Mutations in a helical minibinder against the RecR Toprim domain

The starting design was an 85-residue minibinder, modelled with two helices lying against the Toprim domain of recombination protein RecR from Francisella tularensis subsp. holarctica. All structures and binding effects described here were computed, and none was measured.

Target sequence: TKLCIIESMLDMIAIEEAGIYRGKYFVLNGRISPLDGIGPSELKLDILQQIIADRKIDEVILAISPTVEGETTAHFISQMIAKDIKISRIGFGVP

Starting binder sequence: HSNLSPAGRKALRARLKAYIPWYKDHVVKFKELIVKTKKLLANYLAAGSSKFDINSARMFVKAFKELLAEKKKGLKETKAELAAQ

Predicted starting complex, target first:
């Protein structure tokens, strides 16, 4: 069972229109900002871990912007996820 | 992808060329973040800030160092792949 992590509902629409994924989504409603004191706990990652366990997710798909902030967020998510769960990325295009 | 069509090889080269400045930008930015976050950590220690704040700053320094190494490796690999095309 797959779970796609997105930054906003607009991302869900884009992914659905591209036809590259049909499944469950988890929306991040914040971003990591170390200089503003916004760390991984502010992104409700404990809730994400609970969903992964409860729904028996075996693959997490990161649909996060390729910005410095997005790469940092993806890094922390990757570190928190159990090693037996596959992690992949959907690219939104980098020029 | 040694068996790509001429159009496919052109597209691959263009993609690789586009990634190089992205990698270079990220290397610069993660170096800057390490400096800024180490300064934040030093300020927290000097001020006797909470253990949570200190540990958070340490966690970010470690993460940015790991990301810097990752982006430097990606840059090197991308340049090598482009040269091989």
């Amino acid at each position: 069972t797959k779970l796609c992590i997105i930054e906003s509902m607009l991302d869900m629409i884009a992914i659905e229109e591209a036809g590259i994924y049909r499944g469950k989504y988890f929306v991040l409603n914040g971003r990591i900002s170390p200089l503003d004191g916004i760390g991984p706990s502010e992104l409700k990652l404990d809730i994400l871990q609970q969903i992964i366990a409860d729904r028996k997710i075996d693959e997490v798909i990161l649909a996060i912007s390729p910005t410095v902030e997005g790469e940092t967020t993806a890094h922390f998510i990757s570190q928190m996820i159990a090693k037996d769960i596959k992690i992949s990325r959907i690219g939104f295009g980098v020029p | 992808h040694s068996n790509l069509s001429p159009a496919g090889r052109k597209a691959l080269r263009a993609r690789l060329k586009a990634y190089i400045p992205w990698y270079k930008d990220h290397v610069v930015k993660f170096k800057e973040l390490i400096v800024k976050t180490k300064k934040l950590l030093a300020n927290y220690l000097a001020a006797g800030s909470s253990k949570f704040d200190i540990n958070s700053a340490r966690m970010f320094v470690k993460a940015f160092k790991e990301l810097l190494a990752e982006k430097k490796k990606g840059l090197k690999e991308t340049k090598a792949e482009l040269a091989a095309q």

On the binder's first helix, Trp22 and His26 hydrogen-bonded to the backbone of target Pro66, while Lys29 and Phe30 rested on target Val68. On the second, binder Met59, Phe60, Ala63, Phe64 and Leu67 covered a largely nonpolar surface that included target Pro34, Pro40, Thr72, His75 and Phe76. Binder Glu66 and Lys71 added polar contacts alongside.

Each candidate was made from the template, meaning the best design up to that point. Residues belong to the binder unless marked as the target's.

His26Ile replaced a first-helix histidine that bonded to the backbone of target Pro66 and lay against target Thr67 and Val68. The mutation made for an essentially unchanged binder in the prediction and was not kept. Isoleucine lost the hydrogen bond but touched target Val68 and Glu71, and Phe30 also reached that glutamate. The added packing may have offset the missing bond.

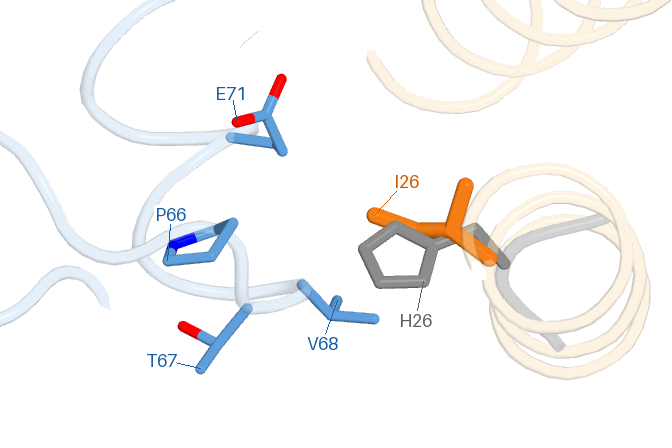
His26Ile, with the old side chain gray, the new one orange, and target Pro66, Thr67, Val68 and Glu71 blue. These views use one predicted model apiece and draw its polar contacts as dashes; the description keeps to bonds found in a majority of the models.

Tyr19Arg+Phe30Ile+Glu66Thr altered both helices. Tyr19 had touched target Val94, Phe30 had touched target Val68, and Glu66 had hydrogen-bonded to target His75 and Gln79. Predicted affinity went down, and the candidate could not be placed reliably on the target. Threonine may have been too short to make the glutamate's bonds, but no single mutation could be blamed.

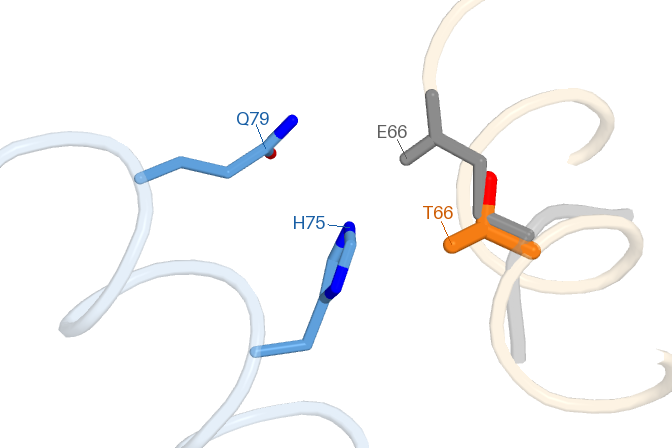
Glu66Thr with target His75 and Gln79.

Tyr19Glu put an acid in place of the ring that rested on target Val94. This candidate was expected to roughly equal the template in binding, and the tyrosine stayed. Glutamate only grazed the valine, while Trp22 picked up target Pro95. The tyrosine's contact seemed either minor or easily compensated.

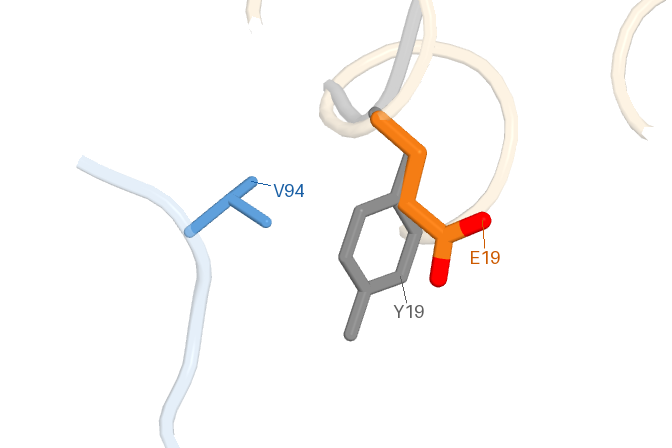
Tyr19Glu with target Val94.

Next came Phe52His, at a second-helix position where phenylalanine had only brushed target Ser41. It was predicted to help binding, and the candidate became the template. Histidine formed a hydrogen bond to target Glu42, although Lys36 lost contact with target Leu35. A ring able to donate a hydrogen bond probably suited this polar patch better than a purely hydrophobic one.

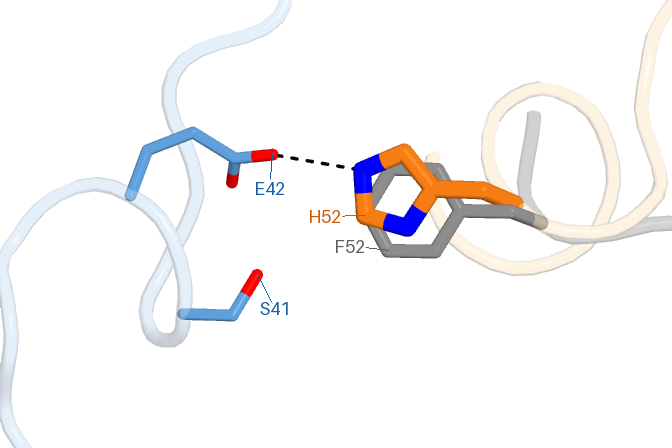
Phe52His with target Ser41 and Glu42.

Leu67His changed a second-helix leucine seated against target Thr72 and His75. The computed hold on the target became much looser, and no dependable bound arrangement emerged. Leucine probably supplied a close nonpolar fit that a flat, polar ring could not reproduce, since burying histidine is costly unless its nitrogens find partners.

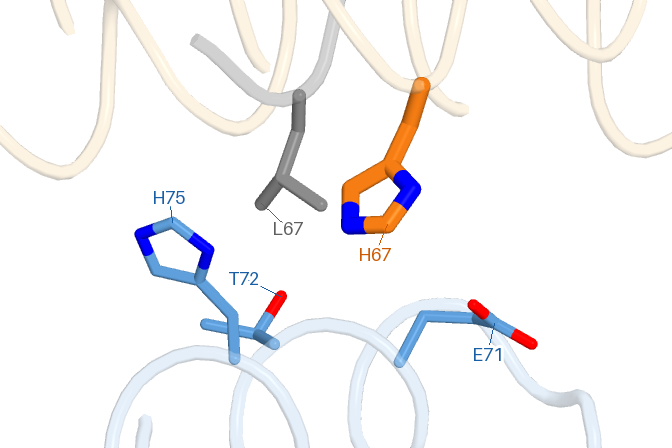
Leu67His with target Glu71, Thr72 and His75.

Ser56Gln lengthened a second-helix residue that had no lasting contact with the target. It made for a better predicted binder and was carried forward. Glutamine lightly touched the target stretch from Gly37 to Glu42, and Tyr19 gained a hydrogen bond to the backbone of target Pro95. The extra reach may have let the amide approach exposed loop backbone that serine could not.

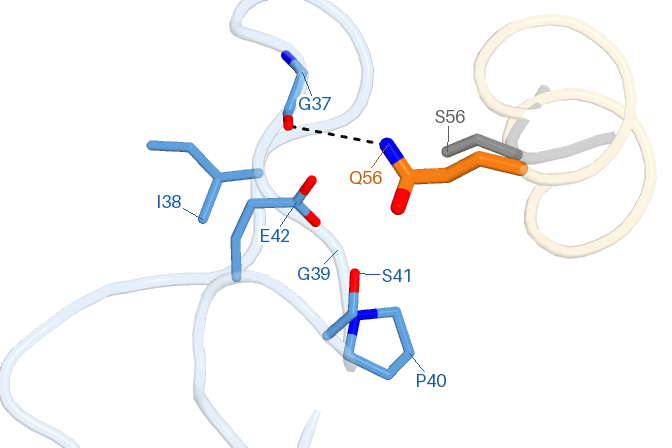
Ser56Gln with target residues Gly37 through Glu42.

Lys71Tyr removed a second-helix lysine that lay against target Glu71 and formed a salt bridge with it. Predicted affinity fell, so the lysine was retained. Tyrosine still touched the glutamate and hydrogen-bonded to it, but a neutral hydroxyl was apparently a poor substitute for a complementary charge.

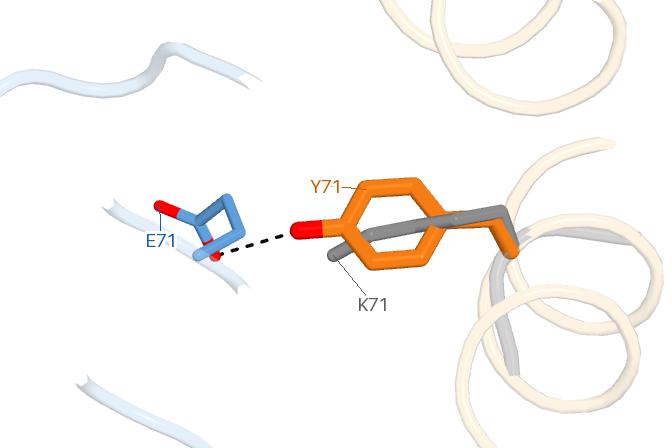
Binder Lys71Tyr with target Glu71.

Lys39Ala+Ala69Pro changed one residue in each helix, neither in regular contact with the target. The candidate was expected to surpass the template in binding, and replaced it. Both new residues also stayed off the interface. Elsewhere, Tyr19 met target Gly93, Lys36 regained target Leu35 and Gln56 settled against target Gly39, while target Pro95 lost its bond to Tyr19 and its contact with Trp22. Proline usually strains a helix and might have adjusted how this one sat, but the two mutations were not tested separately.

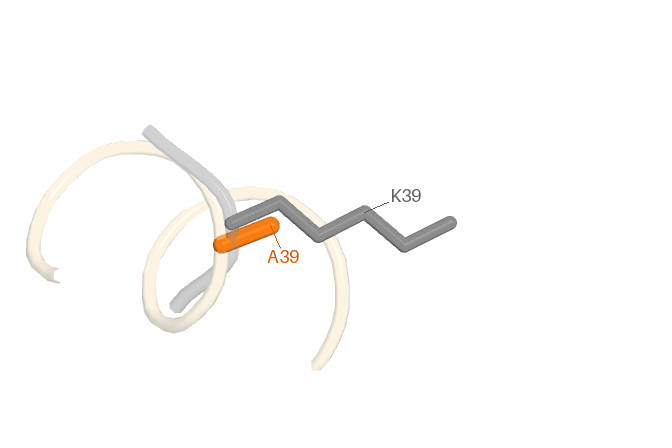
Lys39Ala, with no target residue near enough to show.

Tyr19Asn shortened the first-helix side chain that by then lay against target Gly93 and Pro95. It made no appreciable difference to predicted binding and was not adopted. Asparagine kept only a faint contact with target Val94. As with glutamate earlier, the result suggested that this edge of the interface did not need an aromatic ring.

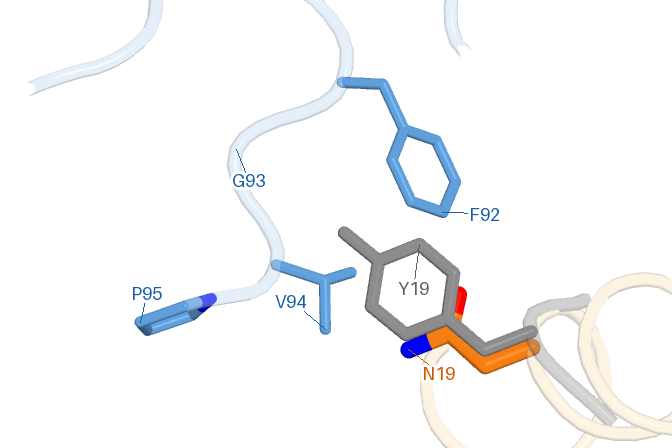
Tyr19Asn with target Phe92, Gly93, Val94 and Pro95.

Lys73Gln took the charge off a second-helix position that did not engage the target. The modelled hold was neither clearly tighter nor looser, and the template stood. Glutamine found no target partner either, and Tyr19 lost its contact with target Gly93. Neither that contact nor the charge appeared to matter much.

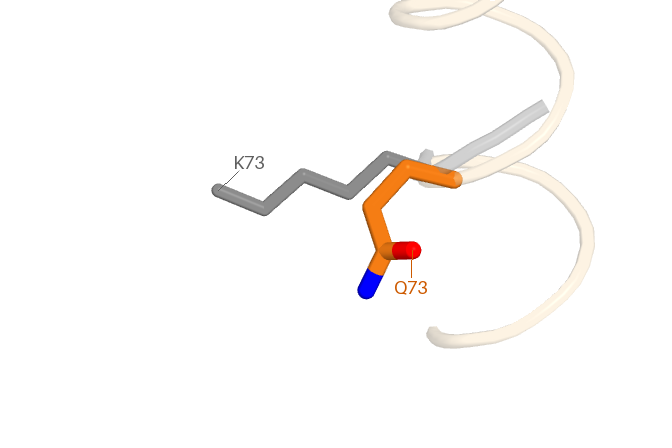
Lys73Gln, with no target residue within drawing range.

Asn43Asp introduced a negative charge on the first helix, where asparagine had made no consistent target contact. It made for a far worse binder in the prediction and was set aside. Aspartate also remained clear of the target, and Gln56 no longer rested on target Gly39. That small change did not readily explain so large a loss.

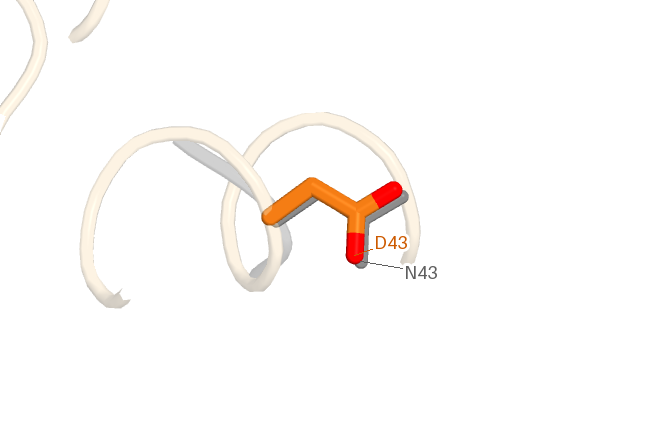
Asn43Asp, with no target residue close enough to appear.

Tyr19Asn+Asn43Asp combined two earlier mutations, one at the tyrosine touching target Gly93 and Pro95 and one off the interface. Predicted affinity dropped below the template's. Asn19 skimmed target Val94 and Pro95, Trp22 gained target Pro95, and Asp43 had no stable partner on the target. The single mutations pointed to aspartate as the likelier cause, though the mechanism remained unclear.

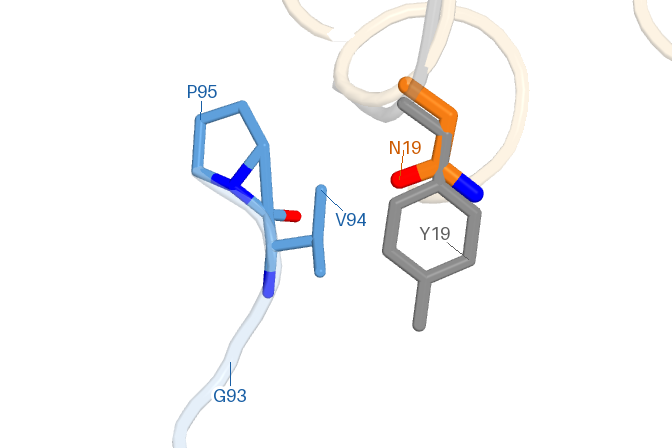
Tyr19Asn with target Gly93, Val94 and Pro95.

Gln56Leu replaced a glutamine that, in this template, hydrogen-bonded to the backbone of target Gly37 and Gly39 and leaned on the latter. The candidate was expected to fall short of the template in binding. Leucine touched only target Gly37. Lys36 and Leu40 both lost target Leu35, and Tyr19 lost target Gly93. Taken with the serine result, this suggested that the target loop favored both reach and hydrogen bonding at this position.

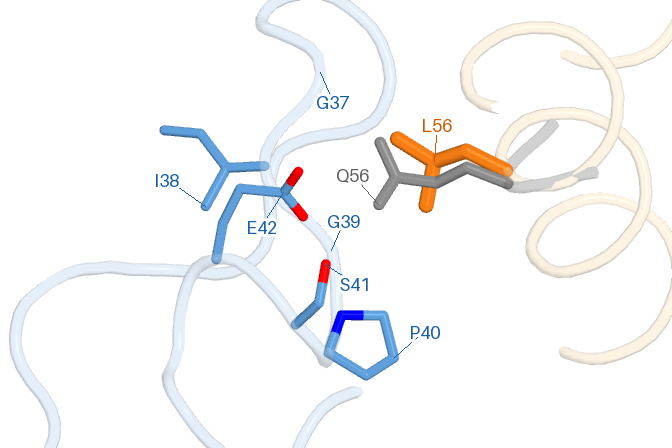
Gln56Leu beside the target stretch from Gly37 to Glu42.

His26Arg+Leu67Thr changed the histidine contacting target Pro66, Thr67 and Val68 and the leucine contacting target Thr72 and His75. The pair was predicted to hurt binding severely. Arginine preserved the histidine's contacts, including the backbone bond, whereas threonine scarcely reached target His75. Phe30 gained target Glu71, but Leu40 left target Leu35 and His52 lost its bond to target Glu42. Losing the leucine's packing was a plausible cause, consistent with Leu67His, although a cost from arginine could not be excluded.

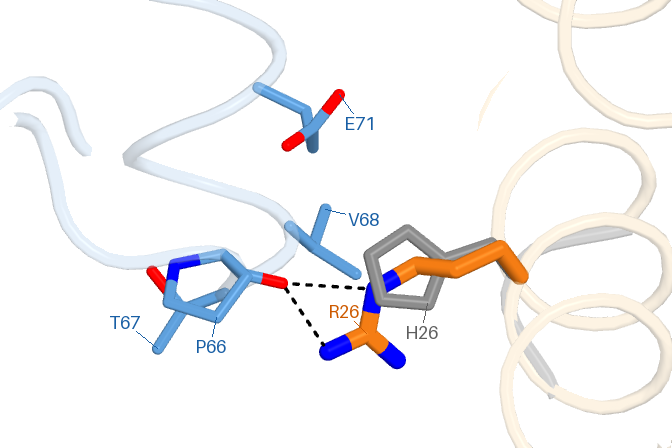
His26Arg with target Pro66, Thr67, Val68 and Glu71.

Asn43Asp+Tyr44His+Val61Ile altered two first-helix residues and one second-helix residue, none in sustained contact with the target. The computed hold became tighter, and this candidate became the template. The new residues also stayed off the interface, while Tyr19 lost target Gly93 and Gln56 ceased resting on target Gly39, so the contacts did not explain the gain. Because Asn43Asp alone had been strongly unfavorable, one or both companions presumably offset it or changed its effect, perhaps through packing within the binder.

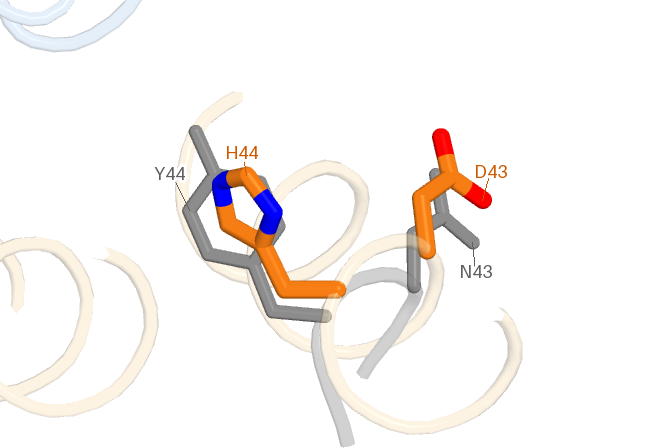
Asn43Asp and Tyr44His, with no target residue near enough to draw.

His52Arg exchanged the histidine hydrogen-bonded to target Glu42 for a longer, positively charged residue. Predicted affinity went down sharply, and histidine was kept. Arginine did form a salt bridge with the same glutamate, so the contacts alone did not account for the result. The cost of ordering and desolvating a long charged side chain may have outweighed the attraction, at a site where compact, polar histidine had also outperformed phenylalanine.

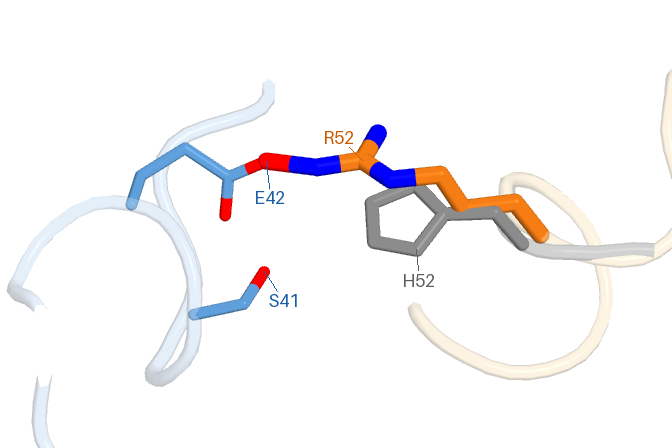
His52Arg with target Ser41 and Glu42.

Asp53Lys reversed the charge of a second-helix residue with no persistent target contact. The candidate was expected to bind about as well as the template and was not retained. Lysine did not engage the target either, which probably explained why a charge reversal was tolerated directly beside a sensitive position.

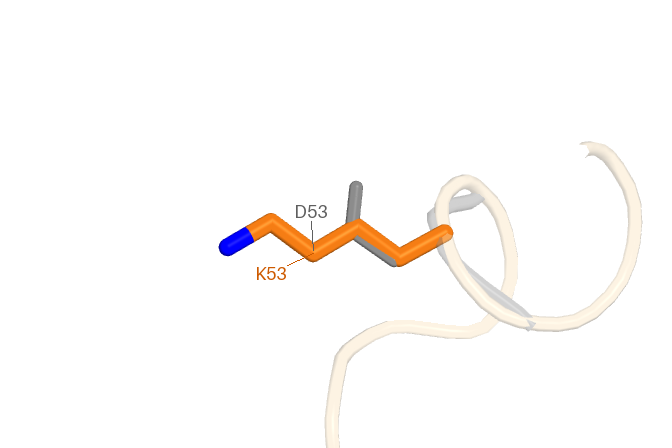
Asp53Lys, with no target residue close enough to show.

His52Arg+Phe64Asn+Leu67Phe changed three second-helix residues. His52 had bonded to target Glu42, Phe64 had covered target Pro34 and Thr72, and Leu67 had sat on target Thr72 and His75. The candidate was expected to fall far short of the template in binding, and gave no trustworthy model of the complex. His52Arg had already been damaging alone. Asparagine may also have removed hydrophobic cover, and phenylalanine may have crowded the leucine's site, but neither effect was isolated.

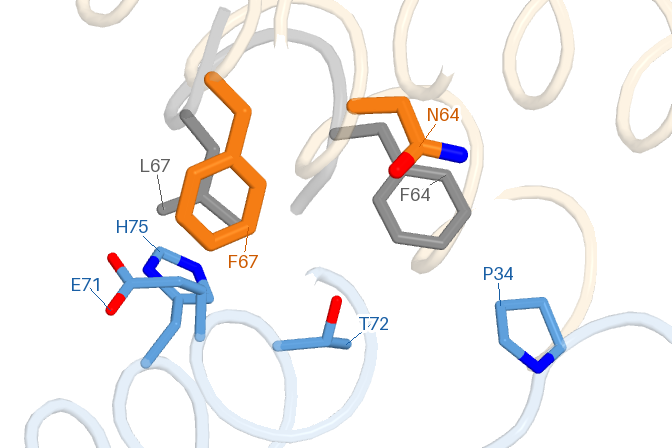
Leu67Phe and Phe64Asn with target Pro34, Glu71, Thr72 and His75.

The best design overall carried Lys39Ala+Asn43Asp+Tyr44His+Phe52His+Ser56Gln+Val61Ile+Ala69Pro. It was predicted to bind far better than the starting design, and its interface was modelled with confidence.

Final binder sequence: HSNLSPAGRKALRARLKAYIPWYKDHVVKFKELIVKTKALLADHLAAGSSKHDINQARMFIKAFKELLPEKKKGLKETKAELAAQ

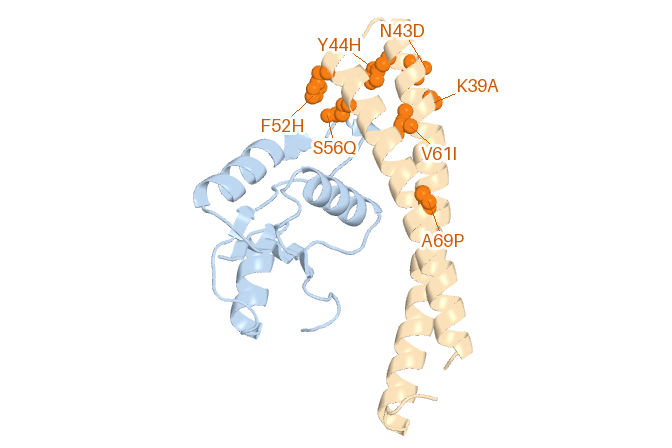
The final complex, with the target pale blue, the binder pale orange and the side chains that differ from the start as orange spheres.

The predictions favored a binder with a hydrophobic center on its second helix. Met59, Phe60 and Ala63 gathered around target Phe76, Phe60 and Phe64 covered target Pro34, and Leu67 fitted against target Thr72 and His75. Every candidate that replaced Leu67 fared far worse, whereas support for Met59, Phe60 and Ala63 came from modelled contacts alone. On the first helix, Trp22 and His26 bonded to the backbone of target Pro66, Lys29 and Phe30 covered target Val68, and Leu40 met target Leu35. Isoleucine was tolerated at position 26.

Around that center, the predictions favored particular polar side chains: a compact histidine at 52 and a long amide at 56, both bonded to target Glu42 in the final model, and a positive charge at 71 opposite target Glu71. Glu66, never changed alone, kept its bonds to target His75 and Gln79. Positions 19, 53 and 73 accepted the single mutations tried, while other changes away from the interface mattered, and Asp43 appeared in an improved design only alongside His44 and Ile61. The choices to avoid, on these predictions, were a polar residue at 67, arginine at 52, leucine at 56, tyrosine in place of the salt-bridging Lys71, and Asn43Asp on its own.